The target was a retrotransposon gag domain-containing protein from Rhizophagus irregularis: MPTFSGKEDEDVNDWIRQFEVAFTVSGRPEENIRQNKANIAITCLRKITLQWYNEEKEKVTANLVNWCDHNDNRNLKSKLINRFTREDVKRRKMIELTRIKQEINKSVKEYTRRFRLILRIATRGQALHEMYQVNYFIQGLELMLEYQVRRSSSTNLNDAVNIARREEEAKGKLLIKTIGLNIGQVG

The starting design was an 88-residue minibinder: DKESQERINRELNQLKKEVDKFEENVEKIAKNPKLIKKYKELLKKAKPVLKDYAEIFKIMVPDYGERAEKLLKKLDEIDKDELLSEGN

This is the structural model for those sequences.
Amino acid sequence: MPTFSGKEDEDVNDWIRQFEVAFTVSGRPEENIRQNKANIAITCLRKITLQWYNEEKEKVTANLVNWCDHNDNRNLKSKLINRFTREDVKRRKMIELTRIKQEINKSVKEYTRRFRLILRIATRGQALHEMYQVNYFIQGLELMLEYQVRRSSSTNLNDAVNIARREEEAKGKLLIKTIGLNIGQVG
Amino acid sequence: DKESQERINRELNQLKKEVDKFEENVEKIAKNPKLIKKYKELLKKAKPVLKDYAEIFKIMVPDYGERAEKLLKKLDEIDKDELLSEGN
């Protein structure tokens, strides 16, 4: 089983990938597999990662019994990723967040998915104020949507996303149908 | 920077094409009272979007801003003319 010490030259995601492969090859029974995987992962932690684990398991906000869970990010895997993602990775993703653009001919839904993925990585271990999230999201929208959403004075990301989707749908239904009409000529 | 300017220009060119096509369709609709009646609700819903086009163009492409404003006036005329029209 590969060990993880949390050194600057160690990538937590690379270690997780190696660990998960080694665990799968070990052929362990499906019974309690999430707990068994977590228990074995703990034996692989060294130095600052083991110290972190001993401190984190005492917190009420953690549930480190399971390796991962469908809809719960308090598990051991998620907590390790959040704590030990390298600073250079987070910094590069923050720069990407400030430059992300909705691509020509791509939906707000596609743009939002990319934006939220980059945001999640960039903010591992340190939150970003909601108004910065909103501003970066709006500035990356296509020109028409940027204008429409900015005038709505959104104060949280979910509102800005919902407004952008609504404006996109309204434009798509009205102007595309109007623009695409072949009135009285050909169909 | 140059890449950002090129992206903005491409987006503006797409918006220009949309205004051009919308203008063409309004001209066709305006010639026929049956088409006015058929597309009345679509044209009403298009007004606020066309206003947004006019606002963006006013600063960045003034001649298209004027075209968008003229289209808005024409839509208002179609609404008034429909009130006076018998639908014949």
């Amino acid at each position: 089983m590969p060990t993880f010490s949390g050194k600057e030259d160690e990538d937590v995601n690379d270690w997780i990938r190696q660990f998960e492969v080694a665990f799968t090859v070990s052929g362990r029974p499906e019974e309690n597999i999430r707990q068994n995987k977590a228990n074995i992962a703990i034996t692989c932690l060294r130095k600052i990662t083991l110290q972190w684990y001993n401190e984190e398991k005492e917190k009420v906000t953690a549930n480190l019994v399971n390796w991962c869970d469908h809809n719960d990010n308090r598990n051991l895997k998620s907590k390790l990723i959040n704590r030990f993602t390298r600073e250079d990775v987070k910094r590069r993703k923050m720069i990407e967040l400030t430059r992300i653009k909705q691509e020509i001919n791509k939906s707000v839904k596609e743009y939002t998915r990319r934006f939220r993925l980059i945001l999640r990585i960039a903010t591992r271990g340190q939150a970003l104020h909601e108004m910065y999230q909103v501003n970066y999201f709006i500035q990356g929208l296509e020109l028409m949507l940027e204008y429409q959403v900015r005038r709505s004075s959104s104060t949280n990301l979910n509102d800005a996303v919902n407004i952008a989707r609504r404006e996109e749908e309204a434009k798509g239904k009205l102007l595309i149908k109007t623009i695409g009409l072949n009135i009285g000529q050909v169909g | 920077d140059k890449e950002s300017q090129e992206r903005i220009n491409r987006e503006l060119n797409q918006l220009k094409k949309e205004v051009d096509k919308f203008e063409e369709n309004v001209e066709k609709i305006a010639k026929n009272p049956k088409l006015i009646k058929k597309y009345k609700e679509l044209l009403k819903k298009a007004k606020p979007v066309l206003k947004d086009y006019a606002e963006i163009f006013k600063i960045m492409v003034p001649d298209y801003g004027e075209r968008a404003e003229k289209l808005l006036k024409k839509l208002d005329e179609i609404d008034k003319d429909e009130l006076l029209s018998e639908g014949n």

The site on the target centred on two helical stretches. One carried Leu143, Met144 and Tyr147 beside the polar Gln148 and Arg151, and the other presented Leu174, Leu175, Thr178 and Ile179. Loops flanked them, with Lys101 and Ile104 in one and Leu181 and Ile183 in another. Throughout, residues numbered above 100 belong to the target and the rest to the binder.

The binder laid its first two helices across this largely hydrophobic surface. Each candidate was made from the best design so far, called the parent. All structures were modelled, and each verdict on binding came from computation rather than measurement.

The first candidate carried N25K, in the binder's first helix, and the edit was predicted to be neutral. Asn25 had hydrogen-bonded to the target backbone at Thr178 and Ile179 while resting against Ile183. The longer lysine lay along all of these and reached the backbone of Leu181, and binder Leu42 picked up a contact with Lys177. One way of holding the backbone seemed about as good as the other, and the parent stayed.

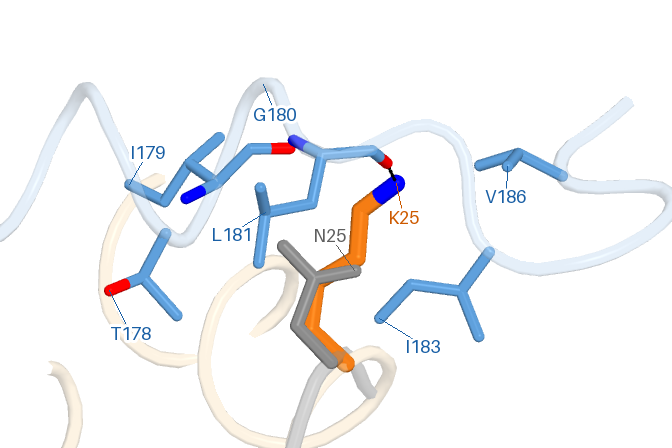
The N25K edit, with the old side chain in gray, the new one in orange and target residues including Thr178, Ile179, Leu181 and Ile183 in blue. Dashes in these pictures mark polar contacts in a single prediction; a bond that most other predictions lack is treated as absent in the text.

K21Q, a turn earlier on the same helix, ranked level with the parent. Lys21 had leaned on the target's Ile179, whereas glutamine found no lasting partner. That contact apparently contributed little, and the edit was not kept.

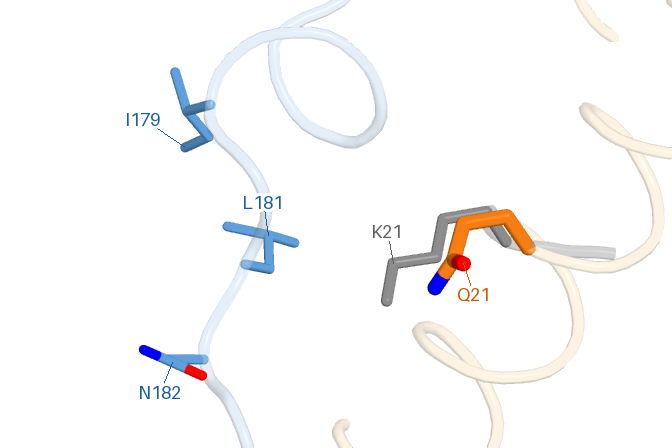
K21Q beside target residues Ile179, Leu181 and Asn182.

F22L put a smaller hydrophobic side chain on the first helix and made no real difference to the prediction. Phe22 had touched the target's Leu175 and Thr178. Leucine kept only Thr178, while binder Leu42 gained Lys177. The aromatic ring looked dispensable, but with nothing gained, Phe22 remained.

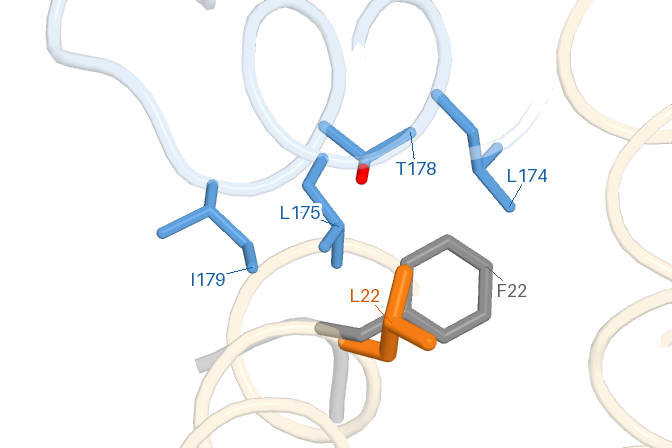
F22L with target residues Leu174, Leu175, Thr178 and Ile179.

A candidate combining E11L, E18A and Y53F came out far behind in the prediction. In the parent, Glu11 had hydrogen-bonded to the target backbone at Leu143, Glu18 had rested on Ile179, and Tyr53, on the second helix, had covered Met144 and Leu175. The variant could not be placed reliably on the target, so its contacts were unknown. Each edit removed a polar group, and leucine could not have kept the side-chain hydrogen bond at position 11, but no single edit could be blamed.

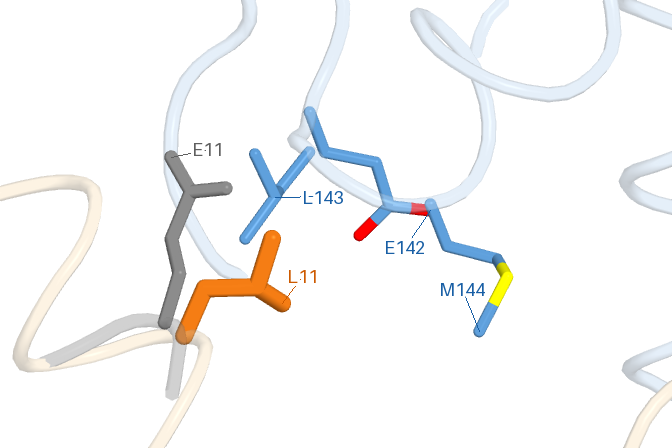
E11L near target residues Glu142, Leu143 and Met144, with the variant laid onto the parent's pose.

E11Q, E18H and I56V together were predicted to be beneficial. Gln11 kept the hydrogen bond to the backbone of Leu143 and the contact with Glu142, and now also nestled against Leu143. His18 took over the contact with Ile179, and Val56, on the second helix, met Leu143, Met144 and Tyr147 just as isoleucine had. Binder Arg7 added a hydrogen bond to the backbone of Gly140, though it also sat near the similarly charged Lys101.

Glutamine may have helped by removing a negative charge beside the target's Glu142 while preserving hydrogen bonding, although the edits were not tested apart. All three passed into the new parent.

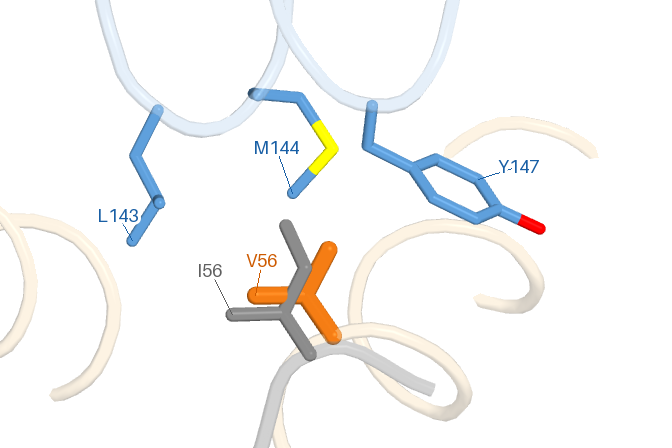
I56V among target residues Leu143, Met144 and Tyr147.

With N25Y, K34L and D52F, the next candidate was predicted to bind much more weakly, and its model settled on no dependable arrangement. Lys34 had made no steady contact with the target, but Asn25 had bonded to the backbone of Thr178. Asp52, on the second helix, had formed a hydrogen bond with Gln148 and a salt bridge with Arg151. Phenylalanine could offer neither, a plausible cause of the drop, though the bulky tyrosine or the edit at position 34 may also have mattered.

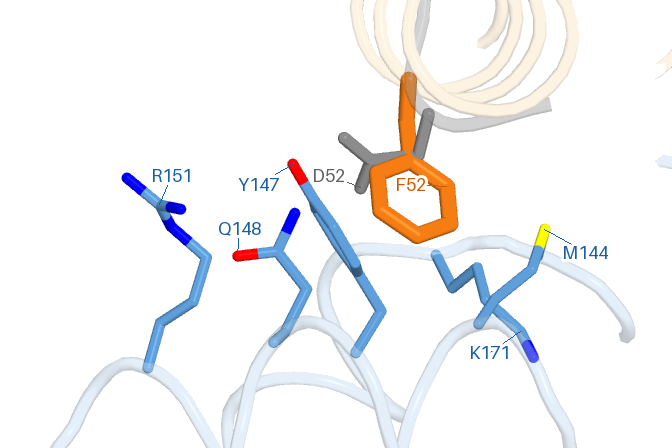
D52F with target residues including Tyr147, Gln148, Arg151 and Lys171.

A46E, Y53W and E55N, all in the second helix, ranked far lower than the parent. Ala46 had lacked a steady target partner, Tyr53 had sat on Met144 and Leu175, and Glu55 had lain against Tyr147. The new complex was too uncertain to read. Tryptophan might have been too large for its space, or glutamate might have put a charge near a hydrophobic surface, but the contacts could not decide the matter.

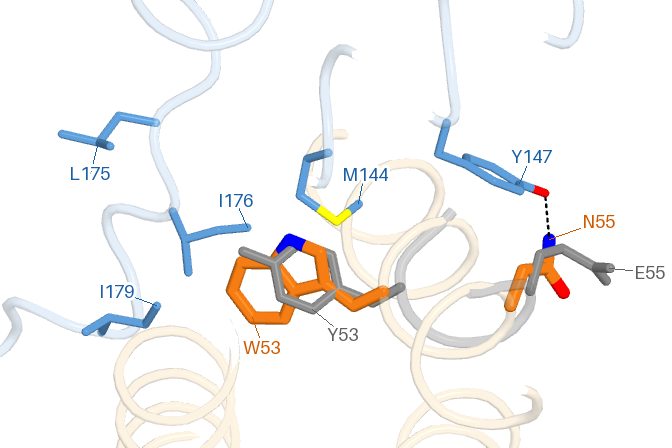
Y53W and E55N with target residues including Met144, Tyr147 and Leu175.

The combination of L12N, F22R and V49T was predicted to be strongly deleterious. In the parent, Leu12 had met the target's Leu143, Phe22 had met Thr178, and Val49 had fitted against Lys171 and Leu175. No trustworthy pose emerged for the variant. Every edit replaced a hydrophobic side chain with a polar or charged one, which probably undermined packing along both helices. Position 22 had accepted leucine earlier, but that was a much milder change than arginine.

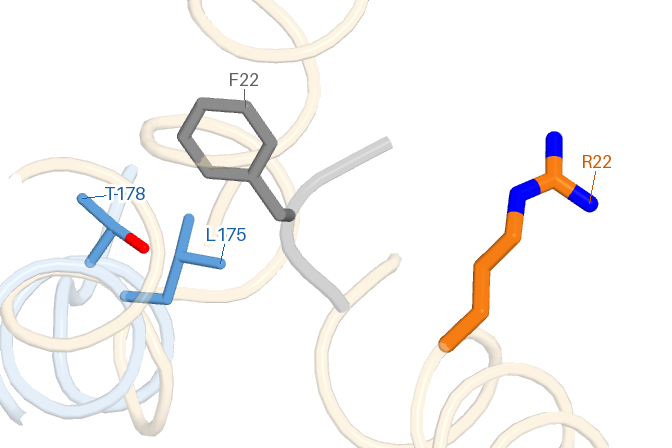
F22R near target residues Leu175 and Thr178, with the variant superimposed on the parent's pose.

R10F, Y39S and E55S came out behind in the prediction. Phe10 sat against the target's Ile104, which arginine had only grazed, and Ser55 added a hydrogen bond to its neighbour Tyr147. Ser39, however, lost the hold that tyrosine had on Leu181 and Ile183.

Elsewhere, binder Lys28 let go of Ile183 and Val49 of Leu175, and Asp52 came near the negatively charged Glu167. New contacts from His18 to Leu175 and from Ala46 to Leu174 evidently did not compensate. A looser grip on the Ile183 loop was a reasonable explanation, though Y39S was never tried alone.

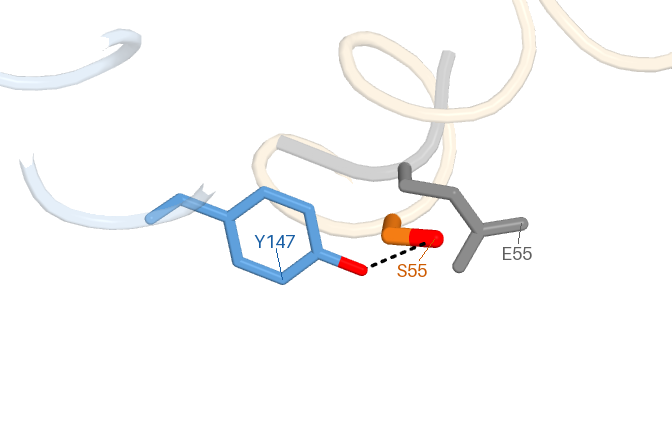
E55S beside target residue Tyr147.

D52E lengthened an acidic side chain by a single carbon, and the candidate was predicted to bind more weakly. Asp52 had touched the target's Tyr147, bonded to Gln148 and paired with Arg151. Glutamate stayed with Gln148 but lost Tyr147 and the salt bridge, and its charge ended up near Glu167. Binder Leu42 also slipped off Thr178. This position seemed to need a particular reach as well as a negative charge, and Asp52 was retained.

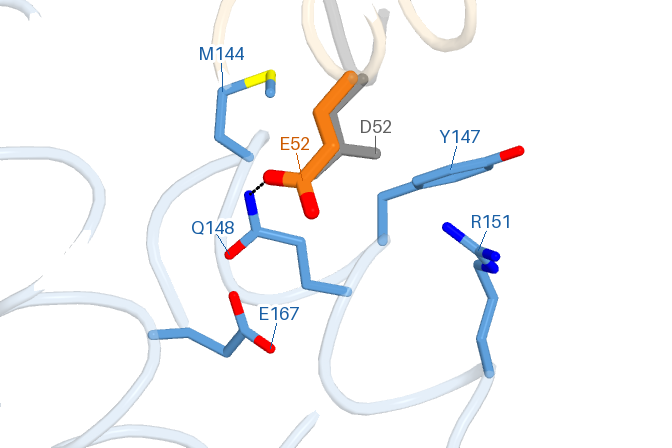
D52E with target residues including Tyr147, Gln148, Arg151 and Glu167.

N25K was then tried on the current parent and ranked about the same. Lysine exchanged asparagine's hydrogen bond to the backbone of Thr178 for one to Leu181, and stretched along Thr178, Ile179 and Ile183. It again looked like an even trade, and the parent was unchanged.

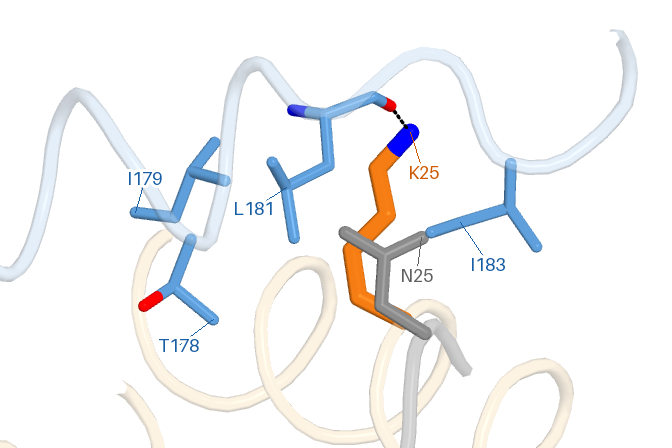
N25K with target residues Thr178, Ile179, Leu181 and Ile183.

L50F, in the second helix, was predicted to make the design bind more tightly. Leu50 had made no lasting contact with the target, but the larger phenylalanine reached Leu175, and binder His18 now touched that residue too. The ring probably filled spare room beside a hydrophobic side chain and helped to bury it. As a lone edit it could take the credit, showing that a position just short of the interface can be worth enlarging. This candidate became the parent.

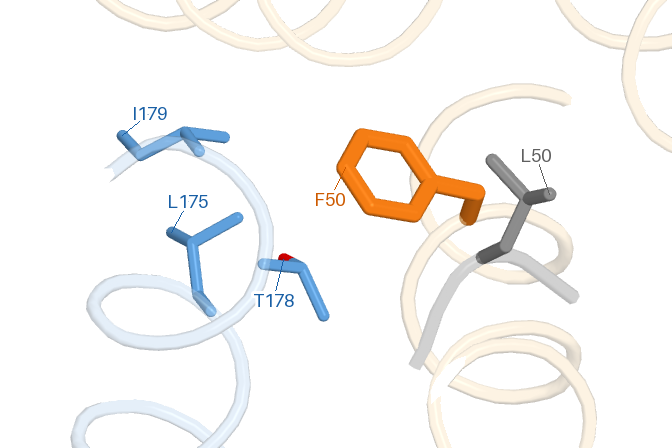
L50F with target residues Leu175, Thr178 and Ile179.

M60Y, further along that helix, was neutral in the prediction. Tyrosine rested on the target's Leu143 as methionine had, while binder Val56 lost its own contact with Leu143. The ring may simply have redistributed the packing, and it was not carried forward.

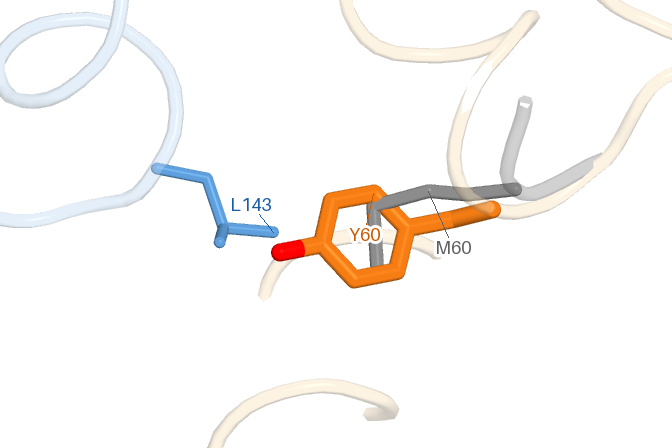
M60Y beside target residue Leu143.

A candidate with I8L, R10I and N25K, all in the first helix, ranked higher than the parent. Leu8 reached the target's Leu143, where Ile8 had found no steady partner, and Ile10 replaced arginine against Ile104 with a wholly hydrophobic side chain. Lys25 moved the backbone hydrogen bond from Thr178 to Leu181 and lay against Leu181 and Ile183. Binder Gln11 also gained Ile104, and Leu15 gained Leu143.

Since N25K alone had twice been neutral, the improvement more likely arose around Leu143 and Ile104, although the edits could have acted together. All three were kept in the new parent.

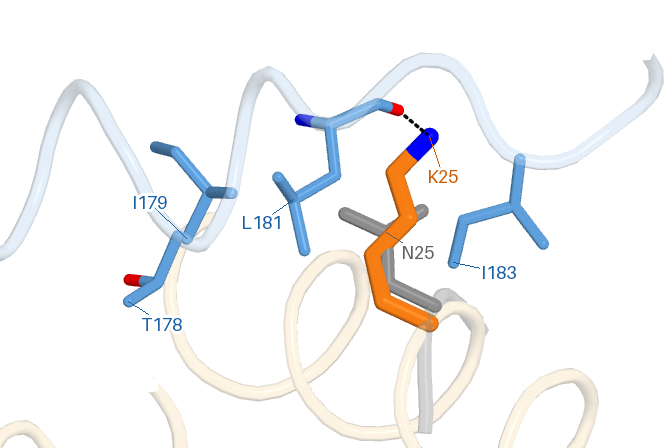
N25K among target residues Thr178, Ile179, Leu181 and Ile183.

On this parent, M60Y came out neither ahead nor behind in the prediction. Methionine and tyrosine each touched the target's Leu143, suggesting that either offered enough nonpolar surface there. Met60 stayed.

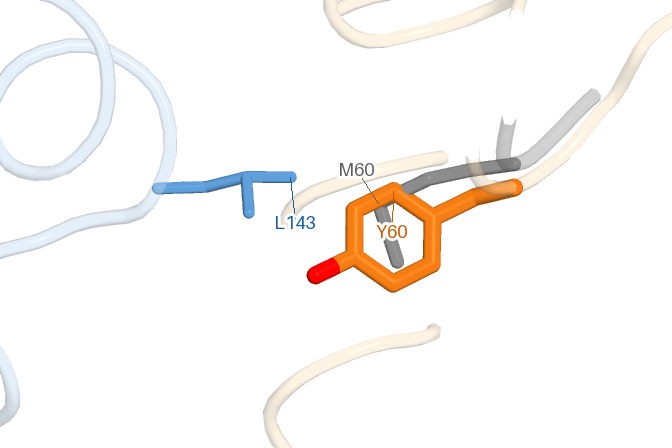
M60Y with target residue Leu143.

The best design overall carried I8L, R10I, E11Q, E18H, N25K, L50F and I56V. It ranked far higher than the starting design, and its interface was predicted with confidence.

Its sequence was: DKESQERLNIQLNQLKKHVDKFEEKVEKIAKNPKLIKKYKELLKKAKPVFKDYAEVFKIMVPDYGERAEKLLKKLDEIDKDELLSEGN

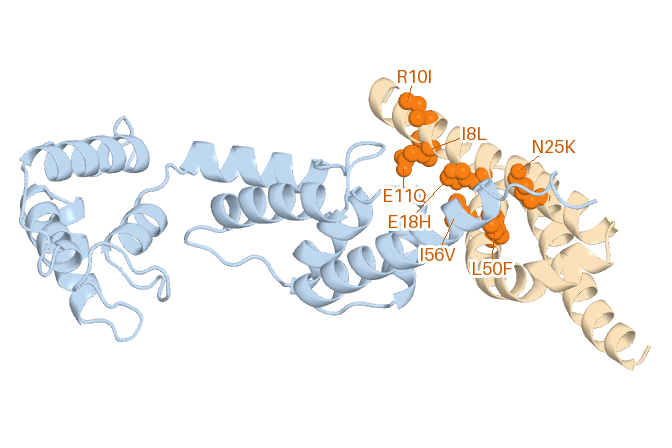
The whole final complex, with the target in pale blue, the binder in pale orange and the side chains that differ from the start as orange spheres.

Taken together, the predictions favored a binder that covered both of the target's hydrophobic patches. Binder Leu8, Leu12, Leu15, Val56 and Met60 surrounded Leu143, while His18 and Phe50 met Leu175, and Tyr53 bridged Met144 and Leu175. Phe22, Leu42 and Val49 extended the nonpolar face over Thr178 and Leu174. On the flanks, Ile10 lay against Ile104, and Ile29, Leu35 and Tyr39 held the loop bearing Leu181 and Ile183.

They also favored a few well-placed polar side chains: a short acidic one at position 52 for the target's Gln148 and Arg151, and glutamine at 11 for the backbone of Leu143. Either asparagine or lysine at 25 could bond to the target backbone, and positions 21, 22 and 60 tolerated glutamine, leucine and tyrosine respectively. The clearest thing to avoid was lengthening Asp52. On the less direct evidence of combined edits, the predictions also argued against making positions 11 or 52 hydrophobic, shrinking Tyr39, altering Tyr53, or putting polar and charged side chains at positions 12, 22 and 49.